Mutating a minibinder against a Listeria acetyltransferase

The target was ribosomal-protein-S5-alanine N-acetyltransferase from Listeria: MKPLETKRLLLIEYTFEMIEATIKGISELEKVTGYDVSEDWPGIDFFFYLPYVLENVKNKPEMTKWTRLVVLKEEGIVIGEIGGQGNPDETGEIELGYSIVTDYQGHGYMKEALSGMIEWLLKQKKIKRIFARSFEQNTASIQVLKGTGFIYQEGHDEMQLGGKITLWELENK

The starting binder was a 65-residue helical design: PKDYGPEALQVFFFRNKGSPEFRELLELMFENGISPEDSRKILDIVMDDPDQIDEVIEILKRLSQ

Structure prediction before any mutation:
């Protein structure tokens, strides 16, 4: 898919080949994308996580449309990801998750990436509802959600391994 | 424990990646050389009964010694 461009970022589709390359190692992802990759990304979580993602994409190849790598244009480097969970092509609903590596946090990149992704999602006729979840103690994430137009959904808090997780829905979609 | 599918496991990771306890579990599995394939059995236990995560962590800590 065509990259989404913001002031400082490119949001590029996280393709099947890129997921495969990530599992093989950072240098393989750098070869496939042509960008440098931050050494802190994807981290140990993805060592266990990405094989399940790859298996699910094999079964539903169209799902890569909903997840993008976050590239910082000035440095030509992958610094994170933003993407959706669920089955948006069938339900019209998407739950967004996102991460930026620690060294690149505090520069407004996450808010910029999320705003760019939302702008694109609102142009997709099949997308009817956009959600996000955040642990209640994650004040940085909550400020990003508030700053991009998400509204806290009272009465929908859930308990997860890390405590209470809050549900947020994008206003006017 | 129930044998959860890859979709359920992906959702579980998605929802819990910010959890300190989940991160500790993953770190211990990695330190003990547990493959992603073998980690599935451990993750099924925790998904079936989340209260067992502390016991699983303690078992893995003993194996690391």
């Amino acid at each position: 898919m065509k990259p989404l461009e913001t002031k400082r970022l490119l949001l590029i589709e996280y393709t099947f080949e890129m997921i495969e390359a990530t599992i093989k190692g950072i240098s393989e992802l750098e070869k496939v994308t042509g960008y440098d990759v931050s050494e802190d990304w994807p981290g140990i979580d993805f060592f266990f996580y990405l094989p399940y993602v790859l298996e699910n994409v094999k079964n539903k190849p169209e799902m890569t449309k909903w997840t993008r790598l976050v590239v910082l244009k000035e440095e030509g480097i992958v610094i994170g990801e933003i993407g959706g969970q669920g089955n948006p092509d069938e339900t019209g609903e998407i739950e967004l998750g996102y991460s930026i590596v620690t060294d690149y946090q505090g520069h407004g990149y996450m808010k910029e990436a999320l705003s760019g992704m939302i702008e694109w999602l609102l142009k997709q006729k099949k997308i009817k509802r956009i959600f996000a979840r955040s642990f209640e103690q994650n004040t940085a994430s909550i400020q990003v959600l508030k700053g991009t137009g998400f509204i806290y959904q009272e009465g929908h808090d859930e308990m997860q391994l890390g405590g209470k997780i809050t549900l947020w829905e994008l206003e006017n979609k | 424990p129930k044998d959860y599918g890859p979709e359920a496991l992906q959702v579980f990771f998605f929802r819990n990646k910010g959890s300190p306890e989940f991160r500790e579990l993953l770190e211990l599995m990695f330190e003990n050389g547990i493959s992603p394939e073998d980690s599935r059995k451990i993750l099924d236990i925790v998904m079936d009964d989340p209260d067992q995560i502390d016991e699983v962590i303690e078992i893995l800590k003993r194996l690391s010694q």

The site had a helical side, with target I44, D45, F47, F48, Y49, P51, Y52, E55 and N56, and a side built from strands and loops, with target Q85, E95, G97, R133, F135, E158, Q160 and L161. The binder's first helix spanned both, while its second and third lay around target F48.

All structures and binding outcomes here were predicted by computer, and none was measured. Each round mutated the baseline, the best binder up to that point, and was compared with it.

Round 1. L9A, F13L, F14Y and L43F together left predicted binding about unchanged, and none was kept. In the first helix, the smaller A9 still touched target Y52, and L13 still met target F48, Y49 and Y52. Y14 added hydrogen bonds to target E81 and the backbone of G97 and Y98, but binder P6 and Q10 each lost a hydrogen bond. Gains and losses may have cancelled.

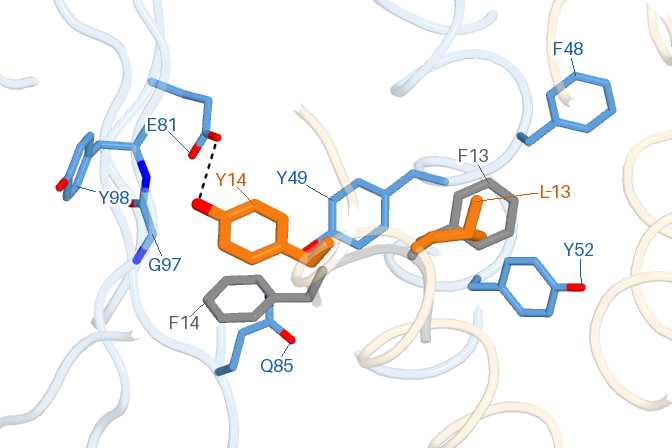
F14Y and F13L near target F48, Y49, Y52, E81 and G97, with old side chains in gray, new ones in orange and target residues in blue. Only one of the repeated predictions is pictured each time, with dashes for its possible hydrogen bonds; the discussion ignores those that don't recur across predictions.

Round 2. E21R gave a better predicted binder and became the baseline. This second-helix position only grazed target L161 with either side chain, and binder N16 lost its hydrogen bonds to target Q160 and L161, so the contacts did not explain the gain. One possibility is that positive charge suited a site with several acidic residues.

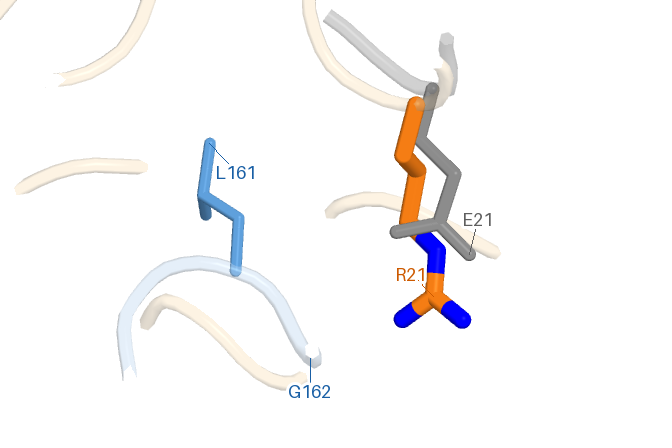
E21R beside target L161 and G162.

Round 3. F30I, S39H and L43F were disfavored by the calculation and dropped. In the second helix, F30 had rested against target I44, F47 and F48, whereas the shorter, branched I30 missed F47. In the third, H39 still met target F48, and F43 gained contact with F48 and Y52. Binder M29 lost F48, so disturbed packing around these rings was a plausible cause.

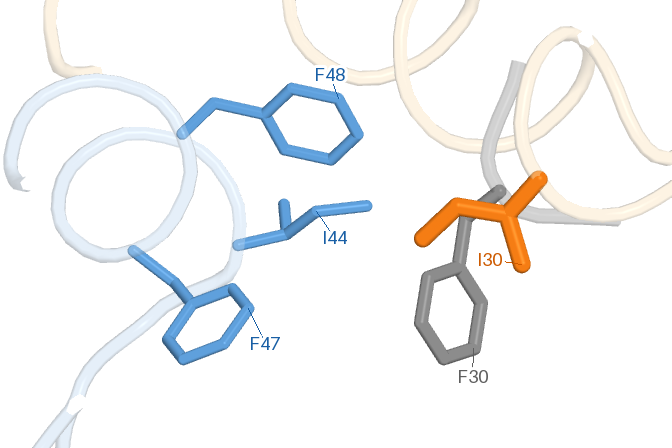
F30I with target I44, F47 and F48.

Round 4. K17R, S19H, F30K and I53L made little difference to predicted binding, and the baseline stood. In the loop after the first helix, R17 kept the salt bridge to target E81 and added a hydrogen bond to S99, while H19 extended from target F135 to L161. K30 and L53 preserved their predecessors' contacts, but binder R15 stopped packing against target E95.

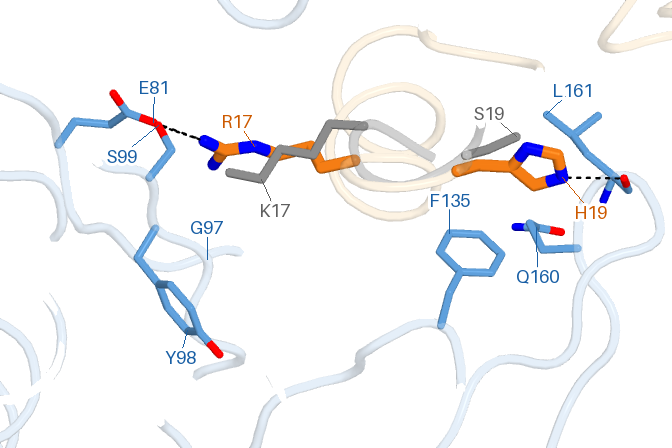
K17R and S19H among target E81, S99, F135 and L161.

Round 5. S19H alone was predicted to weaken binding and was set aside. As before, the histidine lay against target F135 and L161 and hydrogen-bonded to the L161 backbone, where serine had touched only F135. Binder R15 again lost its packing on target E95. Extra contacts were thus no guarantee of a gain, and the accompanying mutations in round 4 had apparently offset a cost.

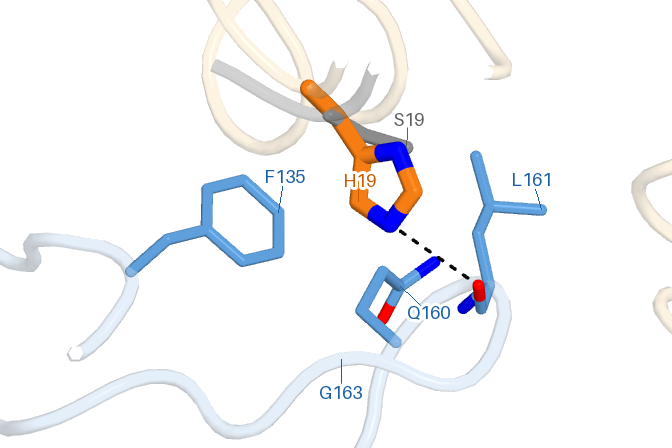
S19H near target F135, Q160 and L161.

Round 6. F30K alone was computed to be roughly neutral and was not adopted. Lysine maintained contact with target I44, F47 and F48, presumably through the hydrocarbon stretch of its side chain. Set beside I30, which had missed F47, this suggested that reach mattered more here than an aromatic ring.

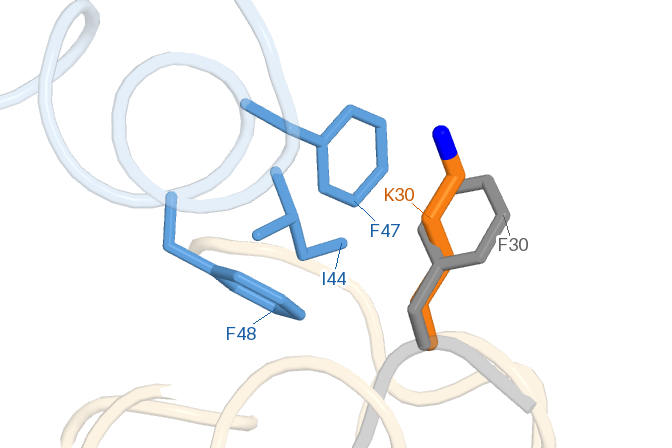
F30K against target I44, F47 and F48.

Round 7. L9I, F14M, K17L and M29I produced a far poorer predicted binder and were discarded. I9 and I29 still touched target Y52 and F48, respectively. M14 lost the contact with target L96 that the flat phenylalanine ring had made, and L17 traded the salt bridge with target E81 for packing against D45. A greasy side chain beside a carboxylate may have been costly, although no mutation was isolated.

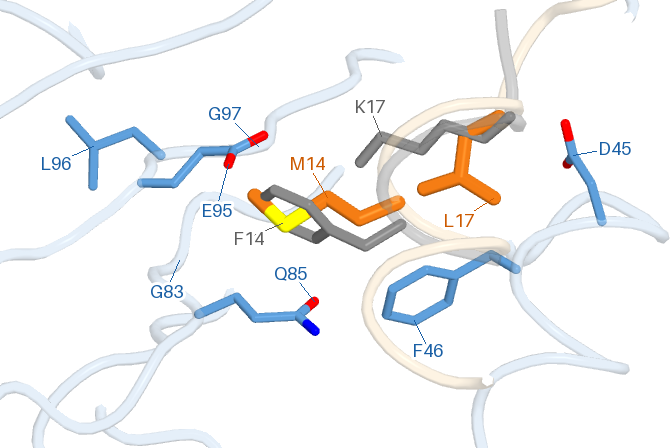
F14M and K17L near target D45, Q85, E95, L96 and G97.

Round 8. V11D, K17R, S19H and R40H were predicted to strengthen binding, and all entered the baseline. D11 barely reached target Q85, where valine had packed. R17 left target E81 to lie against G97, and H19 hydrogen-bonded to the backbone of target Q160 and L161. Binder H40, through its backbone, and S39 formed hydrogen bonds with target Y52, while binder R15 switched its salt bridge from target E95 to E158. Since S19H had been unfavorable alone, the gain seemed to depend on the other mutations or on the combination.

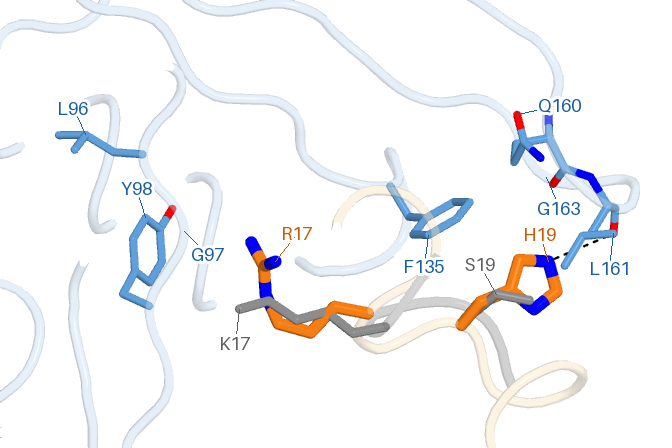
K17R and S19H with target G97, F135, Q160 and L161.

Round 9. E27R, P36H and I53L were favored by the calculation and carried forward. In the third helix, P36 had packed against target F47, F48 and P51, whereas H36 sat on P51 and Y52, and binder S39 and H40 lost their hydrogen bonds to Y52. L53, in the fourth helix, kept target L161. R27 scarcely touched target I44 but, like E21R, turned a second-helix acid into a base. Either charge or repacking could have helped.

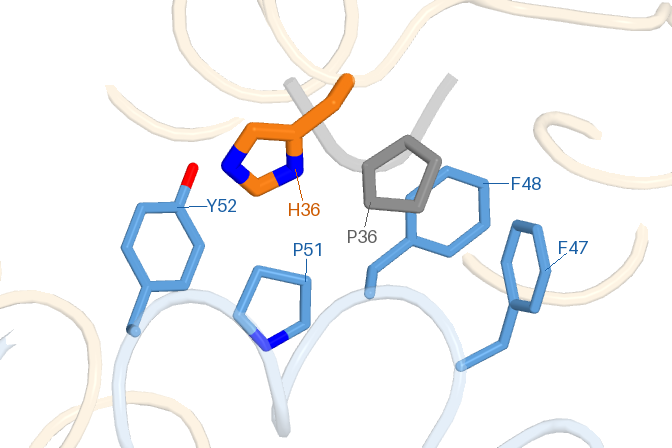
P36H beside target F47, F48, P51 and Y52.

Round 10. L9I, R23E and F30K were computed to be strongly unfavorable and were rejected. I9 and K30 retained their target partners, and F30K had been tolerated earlier. In the second helix, R23 had packed against target I44 and formed a salt bridge with D45. Glutamate lost that bridge and carried the same charge as D45, making R23E the leading suspect.

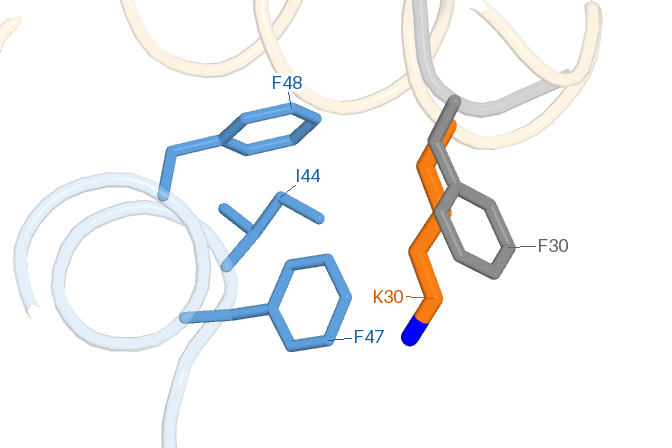
F30K alongside target I44, F47 and F48.

Round 11. E7P alone was predicted to weaken binding sharply and was not kept. E7 had only brushed target N56, and proline made no stable contact, too small a loss to explain the result. Proline lacks a backbone NH and restricts the chain, so it may have distorted the start of the first helix, where binder P6 and Q10 engaged target N56.

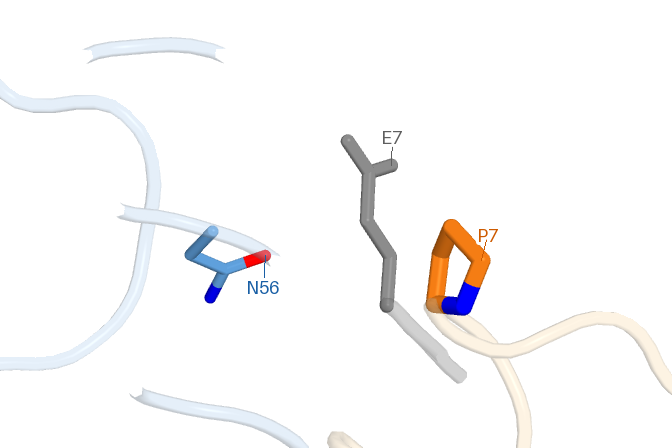
E7P near target N56.

Round 12. L9I alone had little effect on predicted binding, so leucine stayed. Both isomers packed against target Y52, which apparently accepted either shape. This strengthened the case against R23E in round 10.

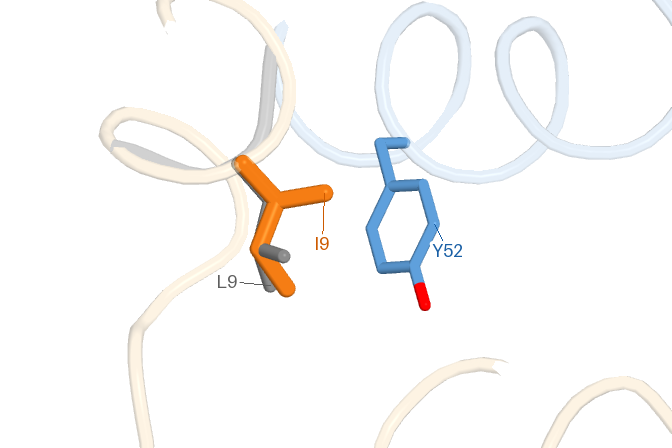
L9I against target Y52.

Round 13. F13L, H19N and I42V made a poorer predicted binder and were dropped. L13 still met target F48, Y49 and Y52, though without a ring to pack among theirs. N19 hydrogen-bonded to the target backbone but lost histidine's packing against L161. Position 42 had no lasting target contact in either form. Reduced packing at 13 or 19 may have contributed, as may the loss of binder P6's backbone hydrogen bond to target N56.

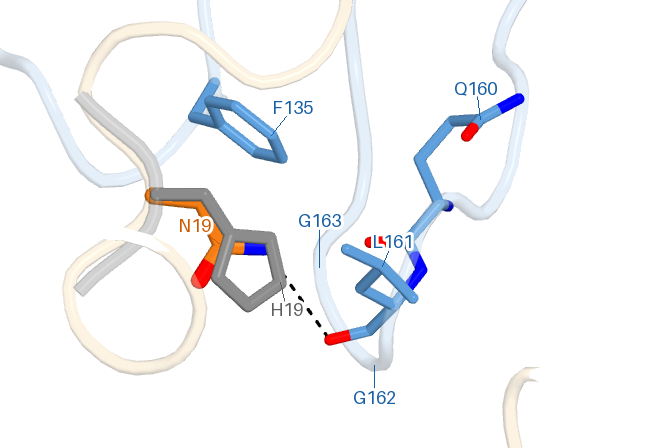
H19N with target F135, Q160 and L161.

Round 14. P6S, L9R, R17Q and M29L were heavily disfavored by the calculation, and the baseline stood. S6 kept proline's contacts and added a hydrogen bond to target E55, while R9 and L29 still touched target Y52 and F48. Q17 lost the packing against target G97 and the positive charge. That loss, or placing a charge at the previously hydrophobic position 9, could have outweighed the new bond.

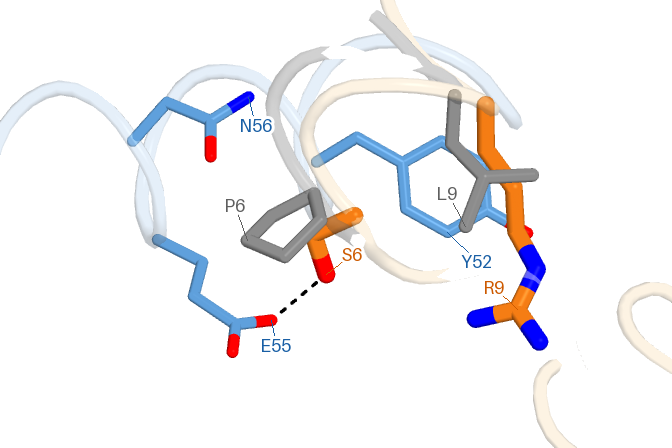
P6S and L9R near target Y52, E55 and N56.

Round 15. L9F, F13N, R23H and L26I were predicted to weaken binding greatly and were discarded. The binder shifted on the target, leaving F9 and N13 without stable contacts. H23 moved to target P42 and F47, giving up the D45 salt bridge, and I26 settled against target F47 and F48. Putting a small polar residue into the aromatic cluster at 13 while removing the arginine at 23 plausibly undid the original fit.

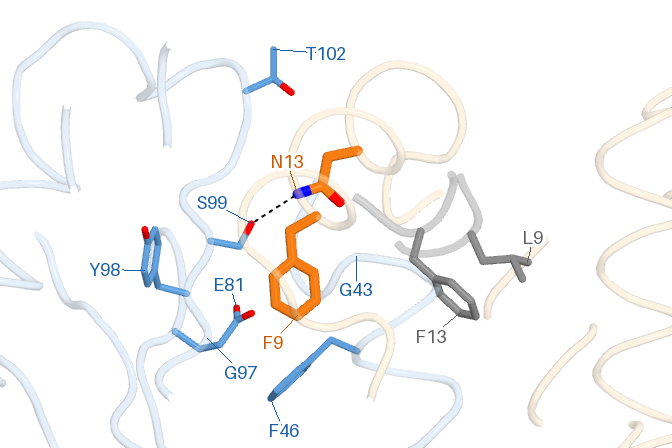
F13N and L9F with target F46, E81, G97 and Y98, the old binder overlaid on the new pose.

Round 16. F14W, R15S, S39G and L53V gave a much poorer predicted binder and were not adopted. W14 covered more of the target strands and hydrogen-bonded to E95. However, S15 lost the salt bridge to target E158, and G39 nearly lost target F48. Binder V53 still touched target L161. The missing bridge, a crowded tryptophan or a glycine loosening the third helix could each have been responsible.

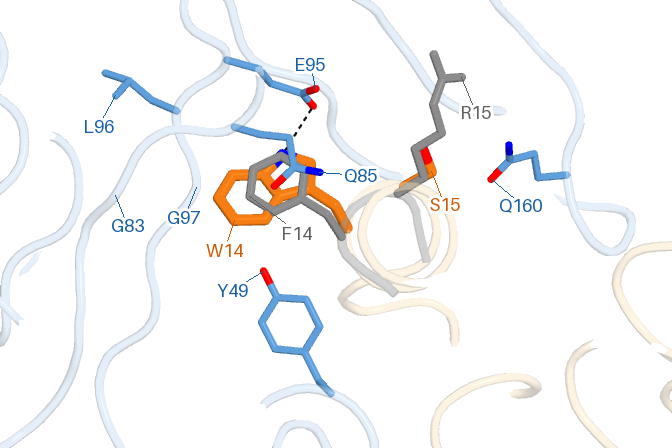
F14W and R15S among target Q85, E95, L96, G97 and Q160.

Round 17. P6V, L9F, N16A and L43A were computed to be very unfavorable and were rejected. V6 still touched target Y52 but lost E55 and the backbone hydrogen bond to N56. F9 remained on Y52. A16 gave up most of asparagine's packing against target Q160 and L161, and A43 lost a marginal contact with Y52. The first helix had probably loosened at both ends.

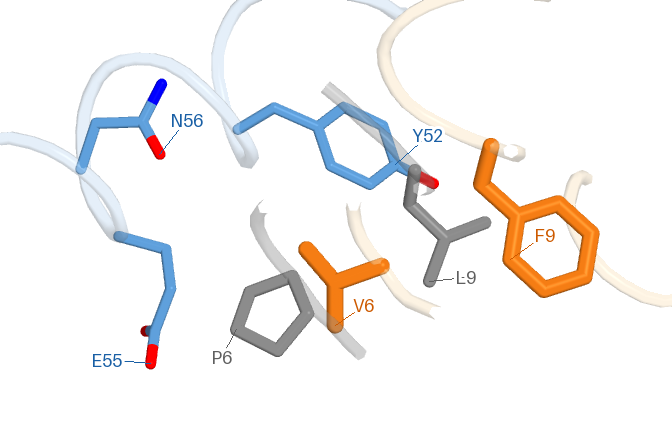
P6V and L9F beside target Y52, E55 and N56.

Round 18. R17K, H19S, H36F and H40R were strongly disfavored by the calculation and dropped. K17 restored the salt bridge to target E81, and F36 added contact with target F48. S19, however, no longer packed against target L161, and R40 barely reached target Y52. Reverting 17, 19 and 40 may have broken up the combination from round 8, although H36F could also have contributed.

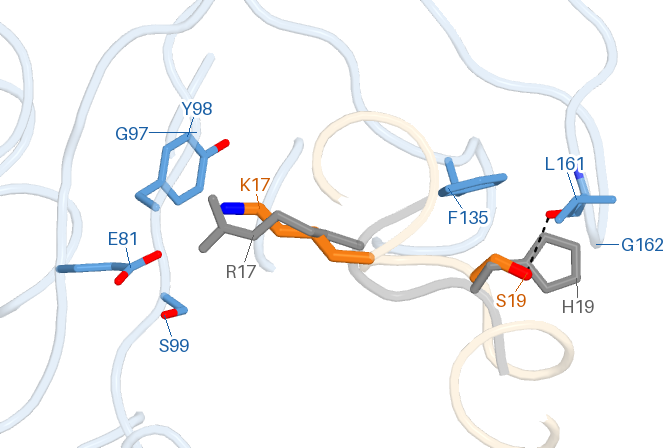
H19S and R17K with target E81, G97, F135 and L161.

The best design came from round 9 and carried V11D, K17R, S19H, E21R, E27R, P36H, R40H and I53L. It was a far better predicted binder than the start, with a confidently modelled interface: PKDYGPEALQDFFFRNRGHPRFRELLRLMFENGISHEDSHKILDIVMDDPDQLDEVIEILKRLSQ

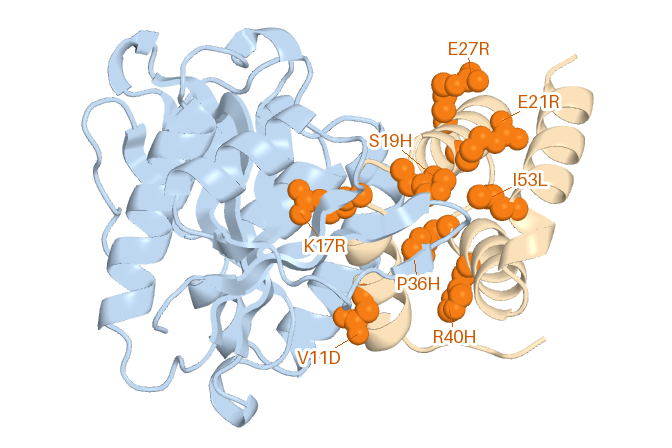
The whole final complex, with the target in pale blue, the binder in pale orange and side chains that differ from the start as orange spheres.

The predictions favored a binder that covered the target's aromatic patch from F47 to Y52. Binder F13 sat at its center, supported by leucine or isoleucine at 9, M29, a long side chain at 30, and histidines at 36 and 40. Binder F14 lay against the strands at target Q85, E95 and G97, while F12, N16, H19, F22 and L53 surrounded target L161. Binder P6 and Q10 held the start of the first helix to target N56.

Around this packing, the calculation favored positive charge: binder R23 facing target D45, R15 facing target E158, and arginine at 17, 21 and 27. Of these, only R21 was tested alone, and H19 appeared only in favorable designs that also carried other loop and helix changes. The predictions argued against proline at 7 and, less directly, against an acid at 23, a small polar residue at 13, a neutral residue at 17, and trimming the side chains at 15 and 16. An added hydrogen bond or contact was not by itself a reliable sign of better predicted binding.